Student: The binder covers a largely hydrophobic surface of helices and strands on the sulfur reduction protein DsrE from Nitrospirales.

The target is: MQKKTLGILLSTPPAHRNTAVALGLLQVAGERNIIVSLYLIDDGVHHLSTPSFSEFRCPHVKLFVCAYGCMQRQIPSSSTDKDIVFCGLVILSNIIRGTDRFLALN

The starting minibinder, 82 residues long, is: MTRERFLRAKRANREFADSLRDAGEDEMLERILEDEDAPLFNIYAAYYVLRRWARYFEKGIPSEEDYRAYLELLRYLRELLN

Structure prediction before any mutation:
Amino acid sequence: MQKKTLGILLSTPPAHRNTAVALGLLQVAGERNIIVSLYLIDDGVHHLSTPSFSEFRCPHVKLFVCAYGCMQRQIPSSSTDKDIVFCGLVILSNIIRGTDRFLALN
Amino acid sequence: MTRERFLRAKRANREFADSLRDAGEDEMLERILEDEDAPLFNIYAAYYVLRRWARYFEKGIPSEEDYRAYLELLRYLRELLN
């Protein structure tokens, strides 16, 4: 039996309504054994600097952050956290093409 | 490339994402996984990402590996639009 996968692109800042949608999706995905690849792009990289970012850290969630978005916003990408992958388009392209469903929260 | 299909994918993705705000959490995931318009979401996502990286390339920032991935994603989008 193959586990289903969901890709999420989150491009909006922490104060945006999409944050609650993303967190809700992560919770229900975990309840249904769905692996989520969450890619923070554009203003979504600001989630790294929020106290509530720990809510994205779940065993079923793979966290990816756009290094270029961080660079343009002068956000350090030298995290020692091994659960966060700072990356570019190679990984994002693979996620978009490889997940069973992909949703952009713009 | 069929512009109409892209515009439909963009509208579907935005309307779907907006509708999730009003849905209960239990229903959000089923809507995503069972949505008949799921291929259209990938079309919109690929287009959005390609547009974003095109601007990064204009600034000379991304690596050569990202450029190869850009071409692969562009090919993927072309296949979905056909």

Tutor: All structures and outcomes here are computed, not measured. Changed residues belong to the binder, and their contact partners to the target.

Student: The first round changes L to A at position 29, where helix 2 rests against target V28, A29, R32 and I34. Would you call the result a stronger or weaker binder?

Tutor: Much weaker, by prediction. No reliable bound arrangement emerges. Alanine is probably too short to fill the hydrophobic patch that leucine covers.

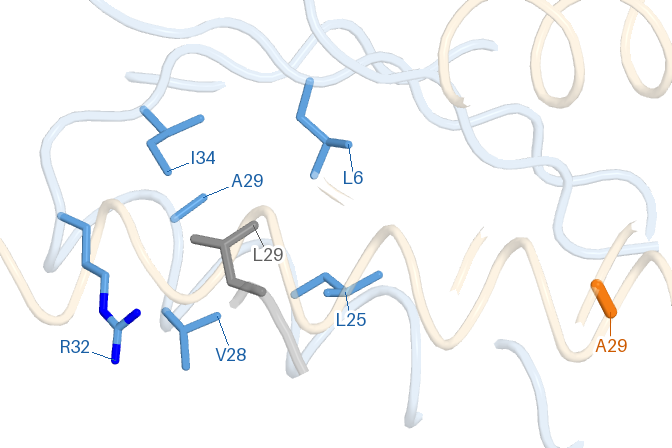
L to A at position 29, overlaid on the earlier pose, with the old side chain gray, the new orange, and target V28, A29, R32 and I34 blue. These views use one predicted model apiece and draw its polar contacts as dashes; the text follows the consensus of the predictions, so the two can differ.

Student: Next come D to S at position 66 and L to F at position 73. D66 hydrogen-bonds to Y68 and the L89 and V90 backbone; L73 touches S93 and I96. Does the pair favour binding or disfavour it?

Tutor: The prediction favours it, making this the current lead. S66 has no steady partner, while F73 adds R97. Either change could be responsible.

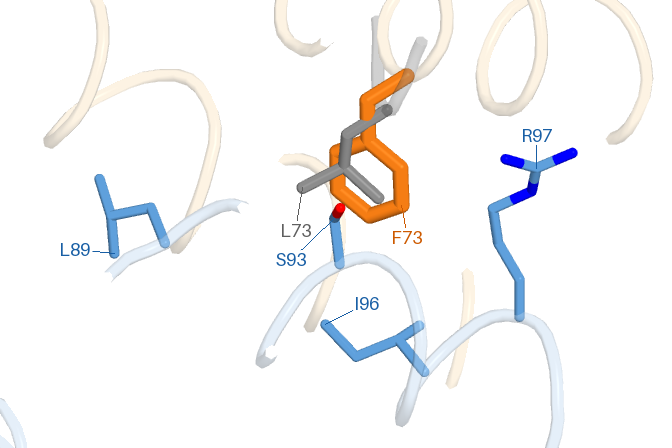
L to F at position 73, beside target S93, I96 and R97.

Student: Binder D26 pairs with R32 near E31, and A45 touches I96 and F102. With D to N at position 26 and A to G at position 45, is binding worse than the current lead's?

Tutor: Yes, it is predicted to be far worse. Both new residues only graze the target. Losing the salt bridge or alanine's methyl may matter, and glycine may loosen helix 3.

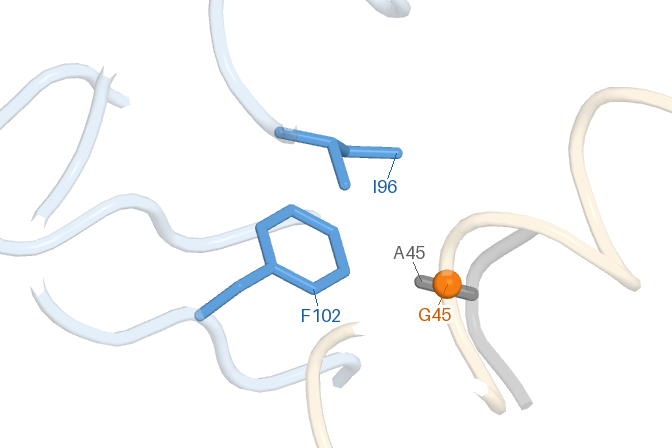
A to G at position 45, beside target I96 and F102.

Student: Will the target be bound less tightly after F to V at position 41 and A to N at position 45? F41 leans on L103, and A45 on I96 and F102.

Tutor: Yes, far less tightly in the model, which finds no convincing placement. Asparagine may suit that hydrophobic spot poorly, or the lost ring may matter.

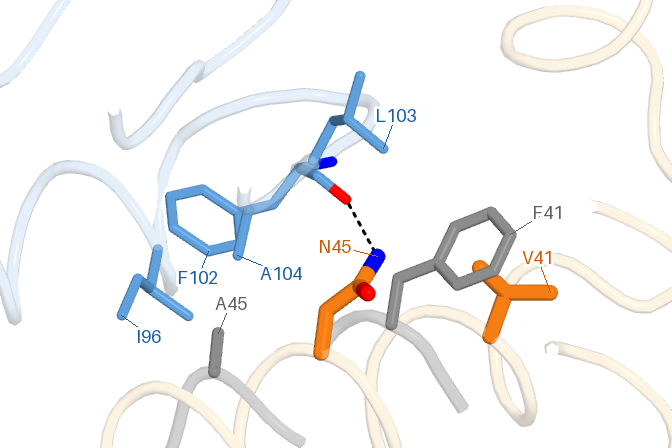
F to V at position 41 and A to N at position 45, near target I96, F102 and L103.

Student: Binder R21 lies against the similarly charged R17, and N42 hydrogen-bonds to the I96 backbone. Do R to Y at position 21 and N to H at position 42 leave binding intact?

Tutor: Yes, and predicted binding improves, so both join the current lead. Y21 touches R17 and V21. H42 bonds to the I96 and T99 backbone and nestles against I96, R101 and F102. Reduced repulsion and fuller packing could each contribute.

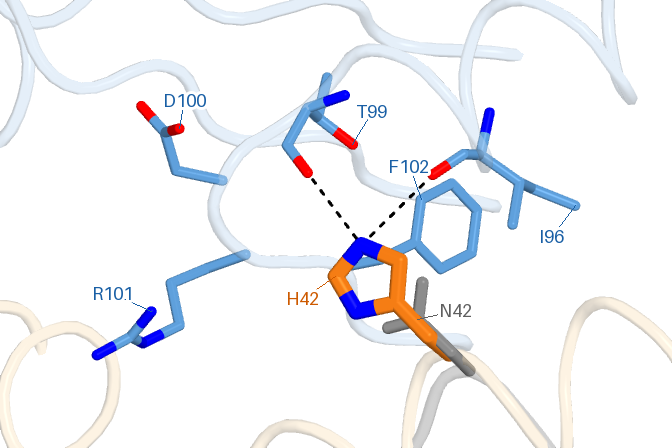
N to H at position 42, beside target I96, T99, R101 and F102.

Student: Consider N to E at position 13 and E to S at position 72. N13 hydrogen-bonds to the A104 backbone, while E72 just brushes R97. Stronger or weaker?

Tutor: Much weaker, as computed. S72 hydrogen-bonds to R97, but E13 hardly reaches A104. Perhaps the loss reflects glutamate's inability to donate a hydrogen bond as asparagine can.

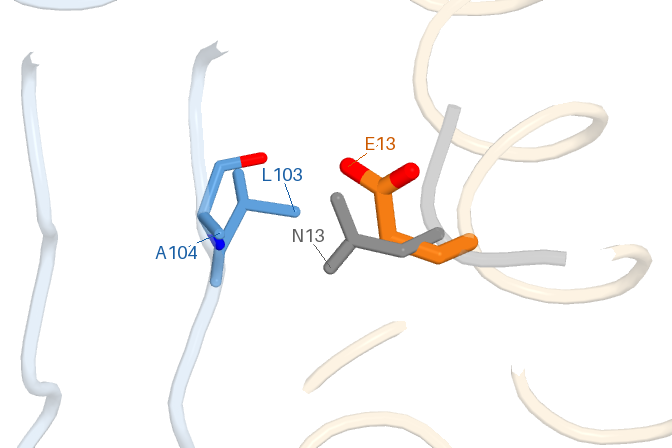
N to E at position 13, beside target L103 and A104.

Student: Binder M28 touches G24 and L25, and W53 covers L89, V90 and S93. Do M to Q at position 28 and W to F at position 53 favour binding?

Tutor: They are predicted to disfavour it. Q28 makes no lasting contact, and F53 keeps only L89. Both plausibly sacrifice hydrophobic packing.

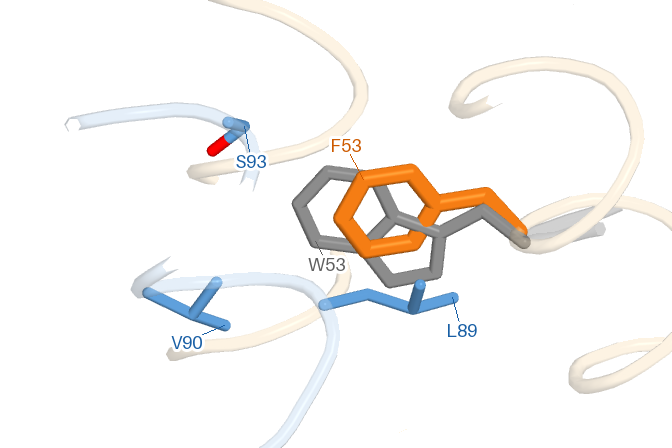
W to F at position 53, beside target L89, V90 and S93.

Student: What about W to I at position 53 alone, over that same patch? Is it worse than the current lead?

Tutor: Yes, far worse in the prediction. Isoleucine also retains only L89, suggesting that it takes tryptophan's broad ring to span the patch.

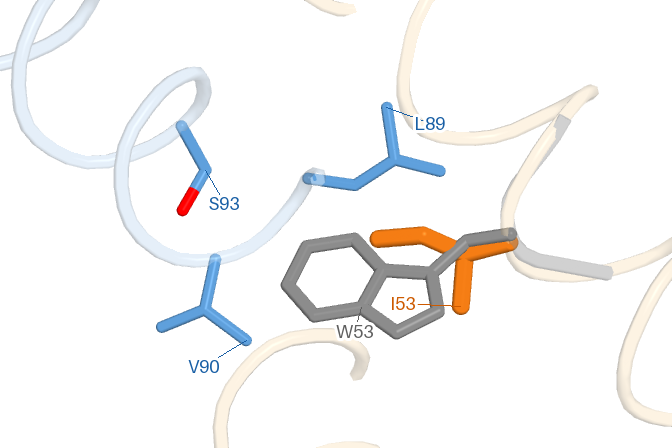
W to I at position 53, beside target L89, V90 and S93.

Student: On helix 4, F73 meets S93, I96 and R97. Will the target be held less tightly after F to W at position 73?

Tutor: Yes, the expected hold is much looser. W73 touches only S93, so the larger ring probably fits poorly.

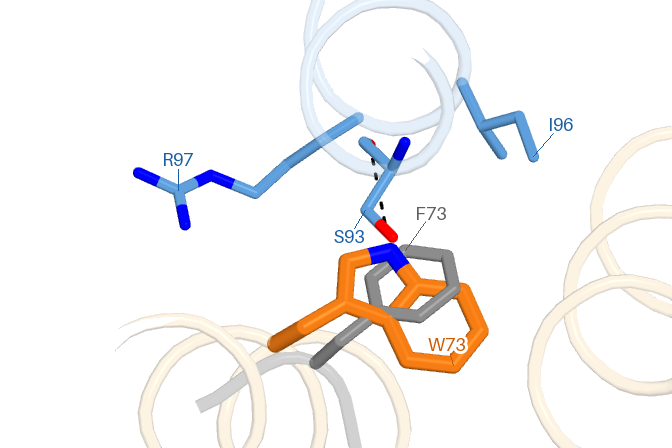
F to W at position 73, beside target S93, I96 and R97.

Student: Does F to L at position 73, restoring the original residue among those neighbours, leave binding intact?

Tutor: Yes, and modelled binding improves, so this becomes the current lead. L73 touches S93 and R97 but not I96, and the contacts don't explain the gain. It hints that serine at binder position 66 drives the second round's improvement.

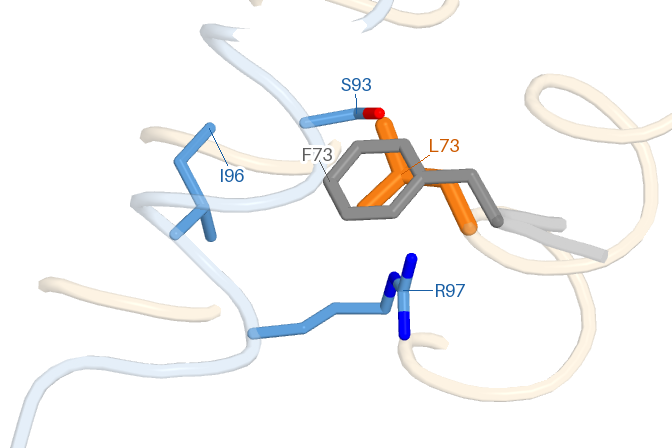
F to L at position 73, beside target S93, I96 and R97.

Student: Binder H42 bonds to the target backbone and lies against I96, R101 and F102. Would H to R at position 42 make a stronger or weaker binder?

Tutor: A far weaker one, by prediction. Arginine adds a backbone bond to D100 but keeps its packing only with F102. Histidine's compact fit apparently matters more than extra hydrogen bonding.

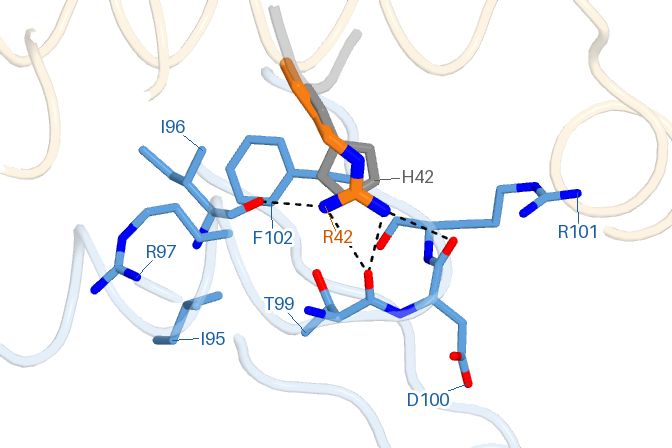
H to R at position 42, beside target I96, T99, D100, R101 and F102.

Student: Does L to E at position 73, where leucine touches S93 and R97, favour binding or disfavour it?

Tutor: The model strongly disfavours it, although E73 keeps S93 and forms a salt bridge with R97. Binder H42, W53 and Y56 each lose some packing. Stripping water from the carboxylate may cost more than the bridge repays.

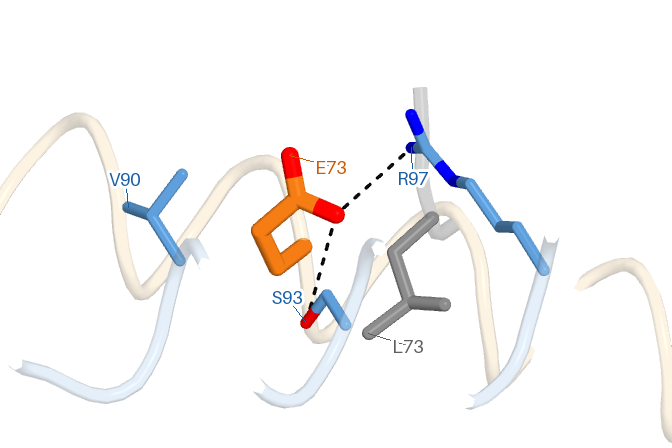
L to E at position 73, beside target V90, S93 and R97.

Student: Binder S66 skims V90, and Y76 rests on R97. With S to D at position 66 and Y to F at position 76, is binding worse than the current lead's?

Tutor: Yes, it is computed to be worse. F76 keeps R97, and D66 regains its hydrogen bonds, but binder W53 trades V90 and S93 for I41, C66 and Y68. That shift may be the cost.

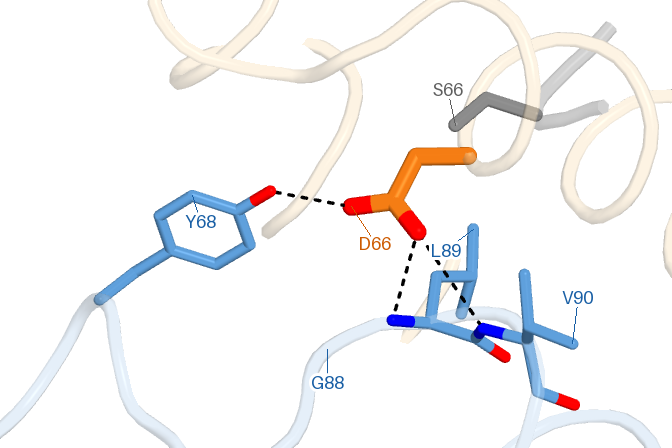
S to D at position 66, beside target Y68, L89 and V90.

Student: Target R97 forms a salt bridge with E72 and touches Y76. Will binding be less tight after E to K at position 72 and Y to F at position 76?

Tutor: No, it is predicted to be about equally tight, so the current lead stays. K72 touches R97 despite their like charges, and F76 adds I96. The bridge may be dispensable, or the changes may offset each other.

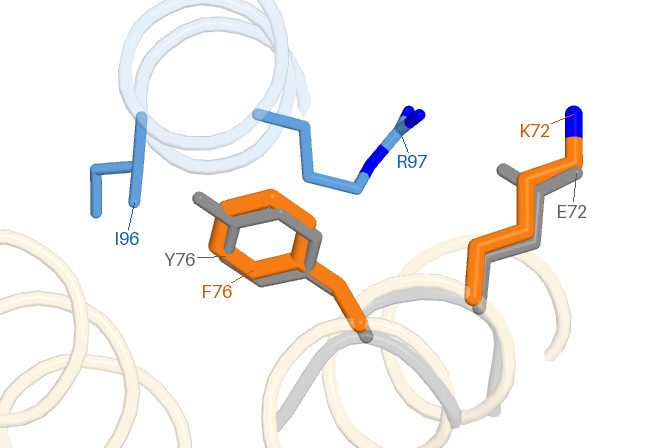
E to K at position 72 and Y to F at position 76, beside target I96 and R97.

Student: Does E to K at position 25, where helix 2 meets target G24 and V28, leave binding intact?

Tutor: Yes, essentially untouched in the model, and the change isn't kept. K25 retains G24 and swaps V28 for a hydrogen bond to Q27, seemingly an even trade.

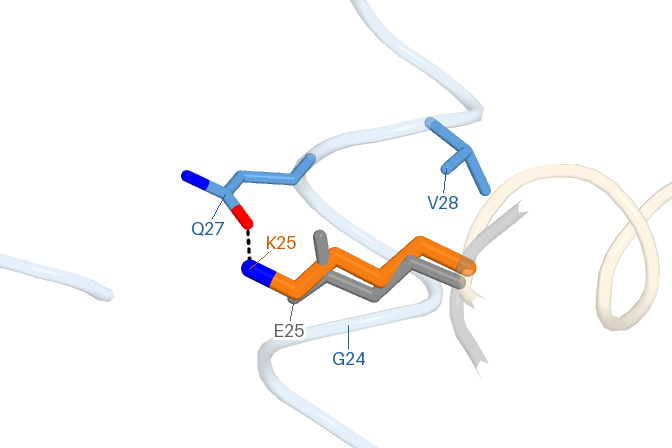
E to K at position 25, beside target G24, Q27 and V28.

Student: And Y to F at position 76 alone, where tyrosine lies against R97: stronger or weaker?

Tutor: Neither; predicted binding is comparable, and tyrosine stays. F76 touches I96 and R97, so the hydroxyl looks unnecessary. For the earlier pairings, this implies that binder D66 is harmful and K72 roughly neutral.

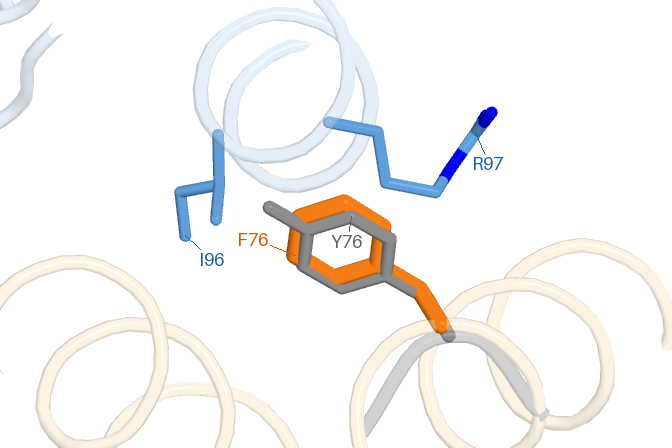
Y to F at position 76, beside target I96 and R97.

Student: Which design comes out best overall?

Tutor: The one carrying R to Y at position 21, N to H at position 42 and D to S at position 66, which is predicted to bind far better than the start.

Its sequence is: MTRERFLRAKRANREFADSLYDAGEDEMLERILEDEDAPLFHIYAAYYVLRRWARYFEKGIPSEESYRAYLELLRYLRELLN

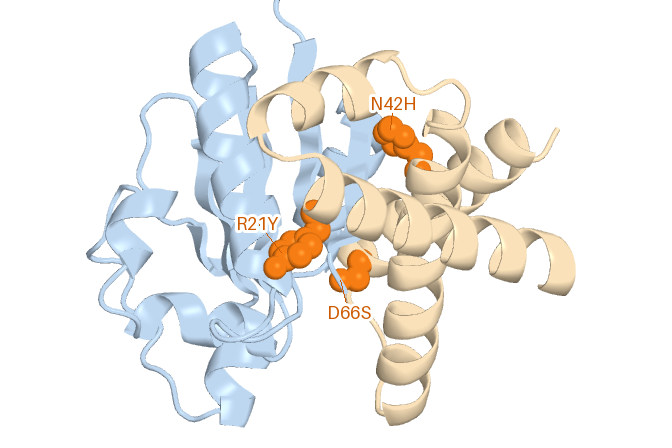
The whole final complex, with the target pale blue, the binder pale orange, and side chains that differ from the start as orange spheres.

Student: So what does this target want from a binder?

Tutor: The predictions favour well-fitted hydrophobic side chains: leucine at 29 against target V28 and I34, tryptophan at 53 across L89, V90 and S93, and leucine at 73 beside S93 and R97. Histidine at 42 combines packing with backbone hydrogen bonds, and serine suits 66 better than aspartate. Paired changes support, less certainly, binder N13, Y21, M28 and A45, while positions 25, 72 and 76 tolerate some variation.

They argue against shrinking 29 or 53, placing a bulky ring or negative charge at 73, and giving up close packing for an extra polar bond, as arginine does at 42.